# A minibinder against a bacterial PemK family protein

The starting design is a 70-residue minibinder that lays its first helix across a bacterial PemK family protein and pairs a short strand with the target's backbone. All structures and outcomes described here are model predictions, not experimental measurements.

Target sequence: MIPLTLSRGDVVLTRFPFTDLMGSSLRPAVVVSQGQVGQDIVLVAVSSVVRGSLVPTDYSIDITHPEFALTGLRVTSVLRMHKLAAVERSVVVRRLGRLGPRLQAEVDRLLCAVLGL

Starting design: MRLIRPLFNFQLVLHRYLRRKFGRPIFVLDLAGGIDSLERLAQRYADDPEGREAVRAFREFEREVRRARS

In silico complex, binder last:
Amino acid sequence: MIPLTLSRGDVVLTRFPFTDLMGSSLRPAVVVSQGQVGQDIVLVAVSSVVRGSLVPTDYSIDITHPEFALTGLRVTSVLRMHKLAAVERSVVVRRLGRLGPRLQAEVDRLLCAVLGL
Amino acid sequence: MRLIRPLFNFQLVLHRYLRRKFGRPIFVLDLAGGIDSLERLAQRYADDPEGREAVRAFREFEREVRRARS
Repeated sequence: MIPLTLSRGDVVLTRFPFTDLMGSSLRPAVVVSQGQVGQDIVLVAVSSVVRGSLVPTDYSIDITHPEFALTGLRVTSVLRMHKLAAVERSVVVRRLGRLGPRLQAEVDRLLCAVLGL
Repeated sequence: MRLIRPLFNFQLVLHRYLRRKFGRPIFVLDLAGGIDSLERLAQRYADDPEGREAVRAFREFEREVRRARS
């Protein structure tokens, strides 16, 4: 069996540990860290359902985007750039796809924007 | 990407400490509160010798923010 290798820009399916009495659901996410400390990575969660208003640092990956097929996502989805989740890589179930160069550039720009730059 | 790498390093170092010390499997860093909220977070663990790597990582990030603003 070949081990799963993760790198920045991978679109992955993850099992978040539950934080209450319920079990976790499988959820897509984007790997945004390039390095790691031990086996840990930083993710941005992907959601197809947006509750409340979008903020300026949210990014919608539209199903019509030229690079959408590379992501492995099935529907228009939103990245929430202001919330970064550090997790052990073992929560990753499998790779769905990856960001193409245009999407990667937008993610990088918005991460900088979250920092007020 | 000058500020992103130090930020991720701070988050990952702090997460490693929290997982080892308190068993937390996930650490979500909320950036909406800006650098002041991150400083308060880093200072929470400043008195624990095992947490000092996270404080040093925050100070490295803070130095890069100051350079970007000057």

At the beginning of helix 1, the binder's L3, I4 and L7 cover a hydrophobic patch formed by the target's L111, C112, L115 and L117. Farther along, F8, Q11 and L12 gather around the target's V42, while H15 and R19 meet its acidic D40. The binder's F27, L29 and L31 form backbone hydrogen bonds with the target's A86, L84 and H82, respectively.

Each variant is compared with the baseline, the best design up to that point. Replacements always refer to binder residues.

## The strand and the hydrophobic patch

D30→S is predicted to be neutral. The aspartate, on the binder's strand, only grazes the target's H82 and K83, and serine keeps just a slight contact with H82. The negative charge apparently contributes little, and the baseline keeps D30.

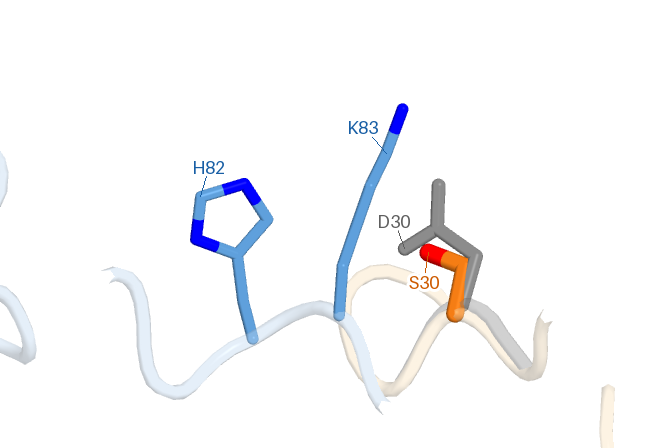
D30→S beside the target's H82 and K83, with the old side chain in gray, the new one in orange and target residues in blue. Only one of the repeated predictions is pictured each time, with dashes for its possible hydrogen bonds; the text follows the consensus of the predictions, so the two can differ.

M1→K/F61→Q comes out far behind in the prediction. In the baseline, the terminal M1 rests on the target's D108, and F61, from helix 3, covers its L115. The variant has no reliable placement on the target. Both replacements trade a nonpolar side chain for a polar one, which may weaken this edge of the interface, but their effects cannot be separated.

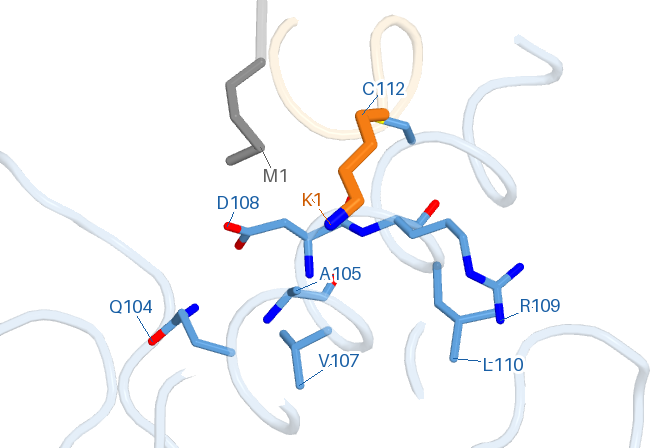
M1→K near the target's D108, R109 and C112, with the variant laid onto the earlier design's pose.

With F8→W/P25→A, predicted binding is greatly reduced. F8 sits among the target's V32, S33, V42 and L84, whereas P25, in the loop before the strand, is peripheral. No well-defined complex emerges. Tryptophan may be too large for the space around F8, although losing the rigid proline could also matter.

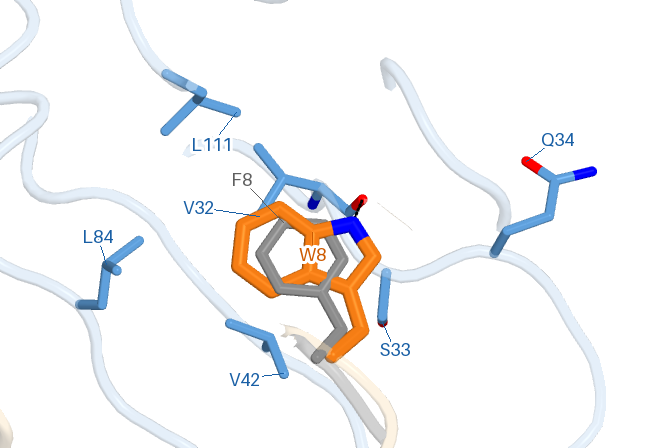
F8→W among the target's V32, S33, V42 and L84.

F27→Y/L29→K is predicted to destabilize the complex severely. Both original residues pair with the target's strand, at A86 and L84, and the model cannot dock the variant with confidence. Tyrosine and lysine can make the same backbone hydrogen bonds, so the difficulty presumably lies in accommodating a new hydroxyl, a new charge or both.

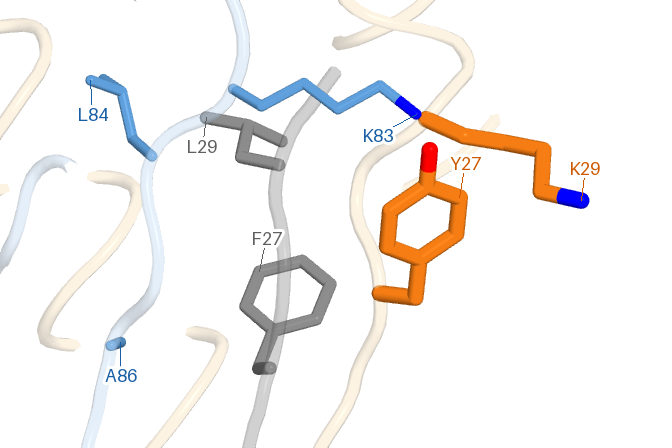
F27→Y/L29→K beside the target's K83, L84 and A86, with the variant laid onto the earlier design's pose.

P25→E leaves predicted binding essentially unchanged. Proline brushes the target's P17, A86, V87 and E88, and glutamate still brushes A86 and V87. Proline thus seems dispensable, which casts more suspicion on the tryptophan in F8→W/P25→A. The starting design remains the baseline.

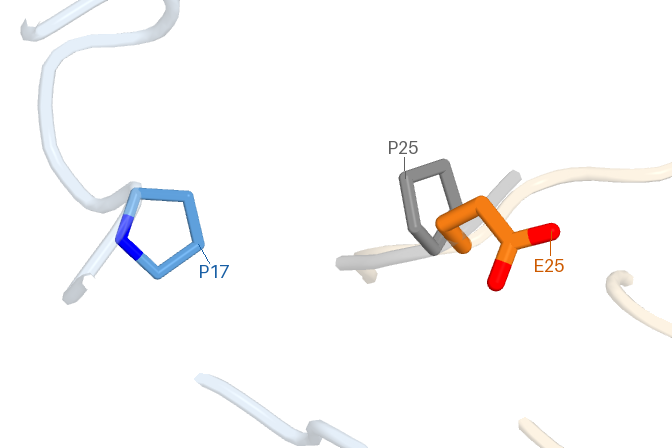
P25→E near the target's P17.

## Helix 1 and the adjoining strand

The H15→F variant is predicted to bind much more tightly. Phenylalanine packs against the same target residues as histidine: D40, A86 and V87. Nearby, the binder's I26 gains contact with the target's A85, and V28 with its K83. A larger, nonpolar ring probably suits the alanine and valine better and avoids the cost of burying histidine's nitrogens. F15 enters the baseline.

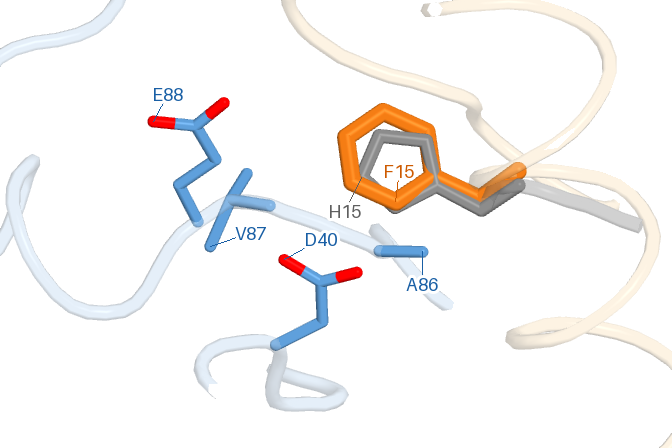
H15→F against the target's D40, A86, V87 and E88.

F27→V/A32→N comes out ahead in the prediction. Valine, a residue that favors strands, preserves the backbone hydrogen bond to the target's A86. In the loop after the strand, asparagine packs against the target's H82, which alanine hardly reaches, and the binder's F15 now also contacts the target's E88. Either replacement could account for the gain, and both are carried forward.

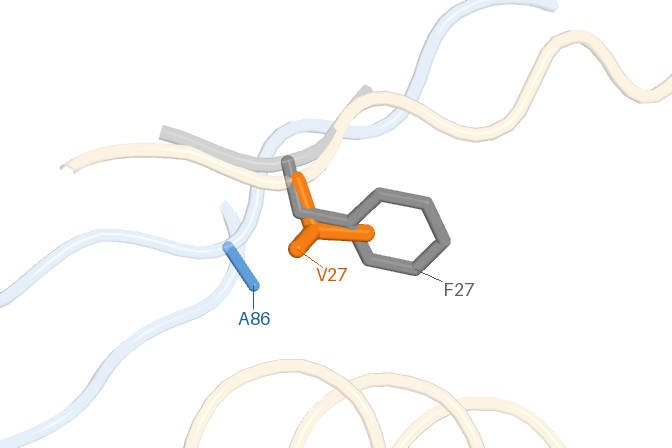
F27→V beside the target's A86.

I4→T is predicted to be strongly deleterious. Isoleucine nestles against the target's L111, C112 and L115, and with threonine the binder has no dependable pose. Threonine is similarly branched, but it is smaller and carries a hydroxyl, so this patch appears to need a substantial nonpolar side chain.

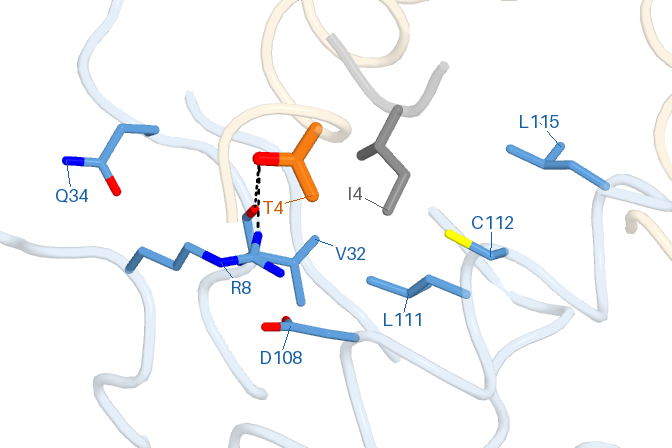
I4→T near the target's L111, C112 and L115.

Predicted binding falls sharply with F15→R. Arginine keeps the ring's neighbors and adds salt bridges to the target's D40 and E88. However, the binder's R19 loses its own bridge to D40, F8 loses contact with the target's L84, and I26 with its A85. The new charge may compete with R19 while disturbing the packing around it. Added salt bridges do not guarantee a better interface, and F15 stays.

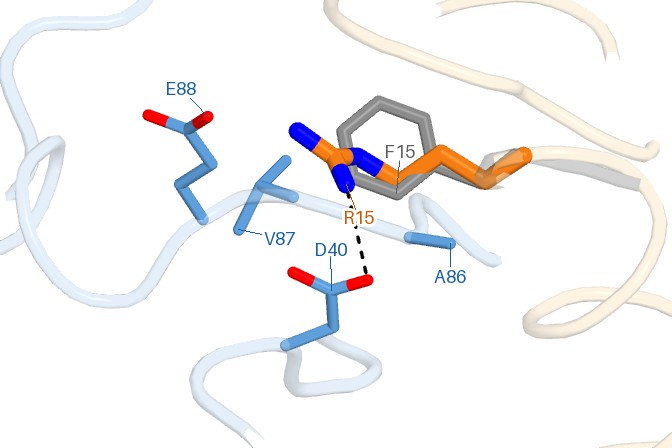
F15→R among the target's D40, A86, V87 and E88.

## The strand, its following loop and the acidic rim

The L29→R variant is predicted to bind far more weakly. Leucine's backbone bonds to the target's L84, but the variant finds no convincing position. That bond alone does not explain the result. Together with the earlier lysine variant, it suggests that a long, positive side chain fits poorly here, either at the interface or within the binder's own fold.

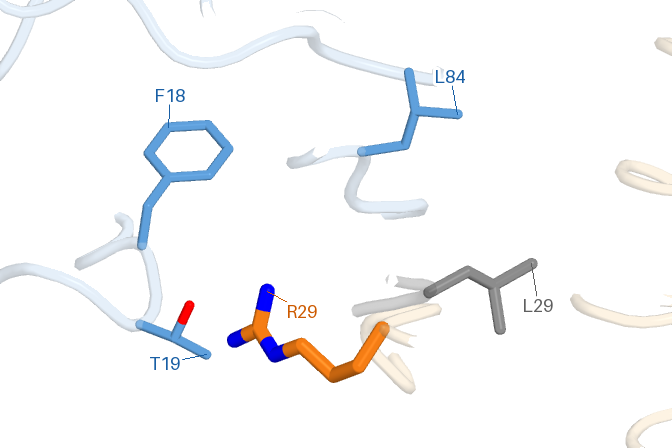
L29→R near the target's F18, T19 and L84.

D30→Y/L31→Y is predicted to be highly destabilizing to the complex. D30 is marginal to the interface, but L31 both bonds to the backbone of the target's H82 and packs among its H82, L84 and V114. The variant's placement is uncertain. A bulky, hydroxyl-bearing ring in that recess is a plausible cause, though the tyrosine at position 30 may contribute.

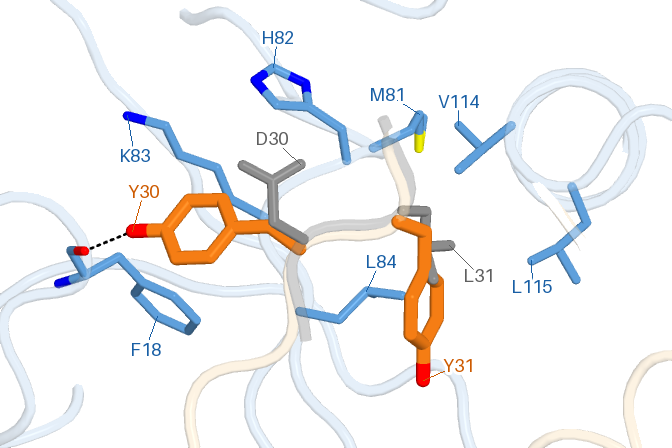
D30→Y/L31→Y near the target's H82, K83, L84 and V114.

For R19→H/V28→T, predicted binding is about the same. In the current baseline, R19 forms salt bridges with the target's D40 and E88. Histidine instead hydrogen-bonds to E88 and still packs against it, while the binder's R16 takes up a bridge to D40. On the strand, threonine settles against the target's A85, which valine only skims. These gains may offset the lost bridges, and neither replacement is retained.

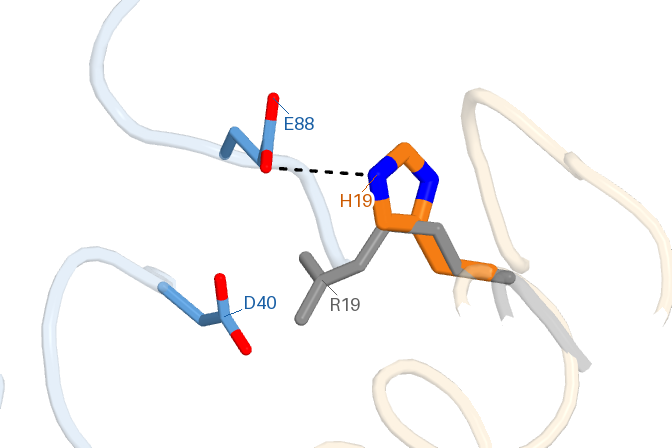
R19→H beside the target's D40 and E88.

R19→Y/R69→K falls well behind in the prediction. It removes the arginine that bridges the target's D40 and E88, and makes a conservative change in helix 3, where R69 lightly touches the target's L115 and G116. No trustworthy pose results. Tyrosine, uncharged and bulkier than histidine, is the likelier problem at the acidic rim, but it is not tested alone.

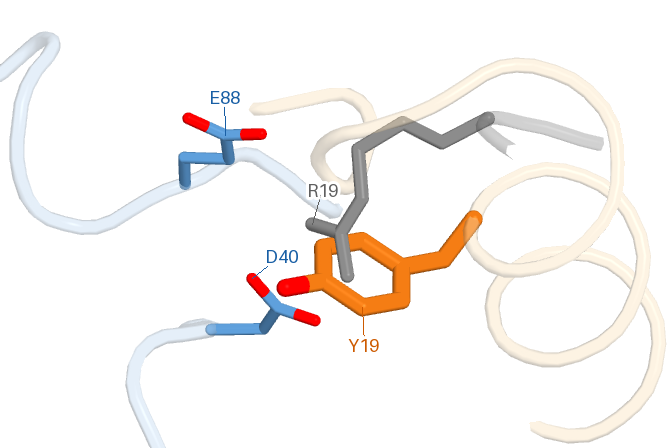
R19→Y near the target's D40 and E88, with the variant laid onto the earlier design's pose.

L31→I greatly reduces predicted binding. Leucine's fit among the target's H82, L84 and V114 gives way to a complex the model cannot resolve. The two side chains have the same size and similar hydrophobicity, so shape probably matters. Isoleucine branches next to the backbone, which could spoil the packing or the loop conformation that bonds to H82.

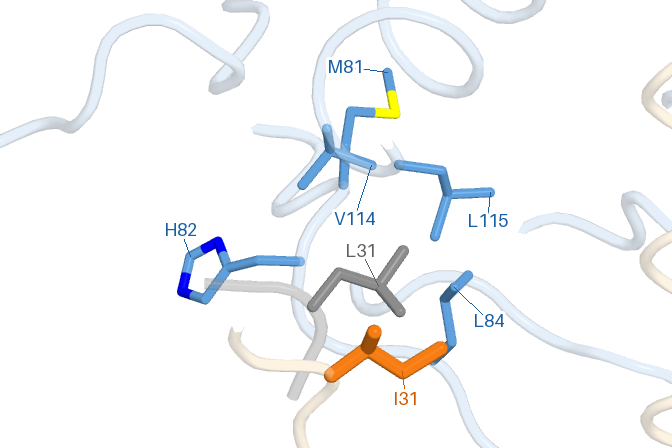
L31→I among the target's H82, L84, V114 and L115.

Q11→I/L31→F is predicted to be very deleterious. Phenylalanine retains leucine's backbone bond and its packing on the target's H82, L84 and V114. Isoleucine, however, cannot reproduce the hydrogen bond from Q11, in helix 1, to the backbone of the target's L84, and it only grazes V42, L84 and A86. The lost contacts point toward position 11, without clearing the phenylalanine.

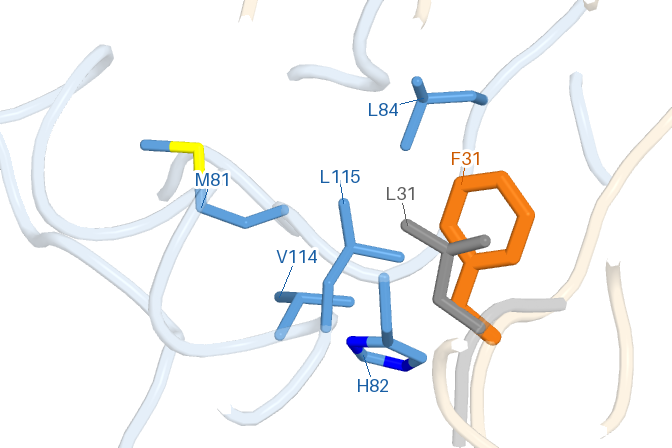
L31→F among the target's H82, L84, V114 and L115.

The L29→M/N32→E variant is predicted to bind more weakly. Methionine preserves the backbone bond to the target's L84, while glutamate loses most of asparagine's packing on its H82. The setback is milder than with lysine or arginine at position 29, consistent with a nonpolar preference there. Either the looser H82 contact or methionine's flexibility could be responsible, and the baseline stands.

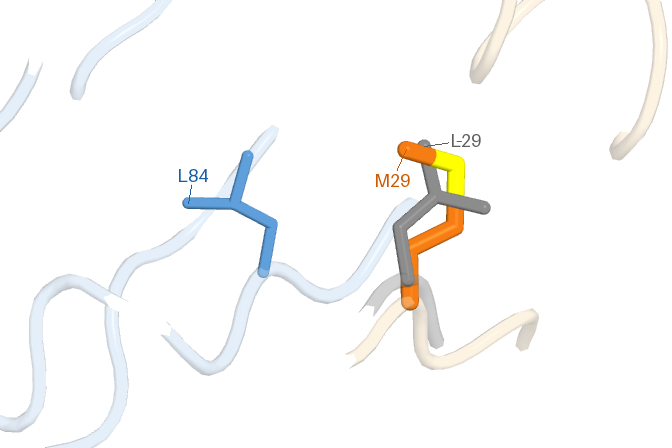
L29→M beside the target's L84.

## The amino terminus and the start of the strand

M1→E/V28→F is predicted to destabilize the complex markedly. M1 has no persistent target contact in this baseline, but glutamate brings a negative charge close to the target's D108. Phenylalanine packs on the target's F16 and A85, where valine makes only glancing contact with L84 and A85. Charge repulsion may outweigh the added packing, or the larger ring may itself strain the strand.

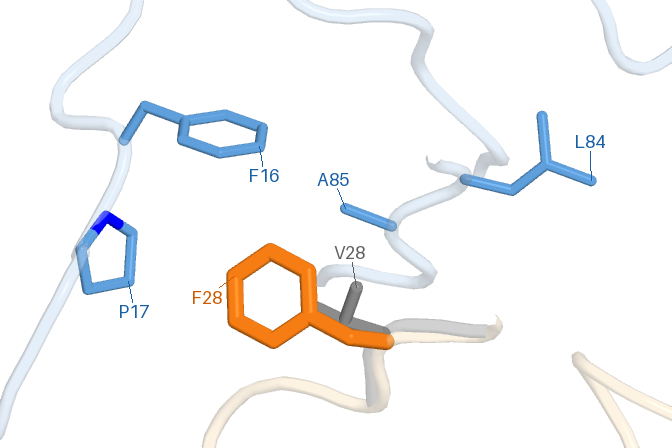
V28→F near the target's F16, P17, L84 and A85.

With I4→L/I26→E, predicted binding is improved. Leucine keeps the target's L111 and C112 and reaches D108 in place of L115. The binder's L7 also leaves L115, but L31 now packs on it, and V65 in helix 3 gains the target's L117. Glutamate gives up I26's packing on the target's A85 and V87 and only brushes F18, A86 and V87. Repacking around the hydrophobic patch may explain the gain, though neither replacement is isolated. Both join the baseline.

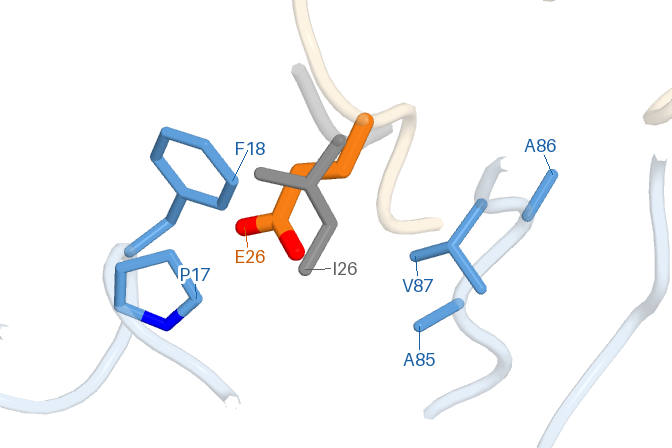
I26→E near the target's P17, F18, A85, A86 and V87.

## What the target asks of a binder

The best design overall carries I4→L/H15→F/I26→E/F27→V/A32→N. It comes out far ahead of the starting design in the prediction, and its interface is modelled with confidence.

Final design: MRLLRPLFNFQLVLFRYLRRKFGRPEVVLDLNGGIDSLERLAQRYADDPEGREAVRAFREFEREVRRARS

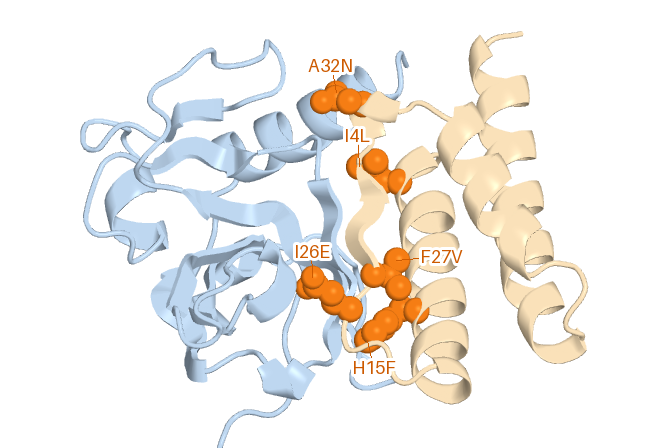
The final complex, with the target in pale blue, the binder in pale orange and the side chains that differ from the start as orange spheres.

The predictions favor a largely nonpolar face on helix 1. That means leucine or isoleucine at binder position 4 against the target's L111 and C112, and phenylalanine at position 15 over its A86 and V87. The best design also retains F8 and L12 around the target's V42, Q11 with its hydrogen bond to the L84 backbone, and F61 over L115.

Alongside the helix, they favor backbone pairing from binder positions 27, 29 and 31 to the target's A86, L84 and H82, with leucine at both 29 and 31. Polar side chains suit the margins, where the binder's R19 meets the target's D40 and E88, and N32 rests on its H82. Positions 25 and 30 each tolerate a polar replacement.

The clearest choices to avoid are threonine at position 4, arginine at 15 or 29, and isoleucine at 31. Tryptophan at 8, isoleucine at 11, tyrosine at 19, aromatic rings at 31 and an acidic residue near the target's D108 are also suspect, although each appears only in combination with another replacement.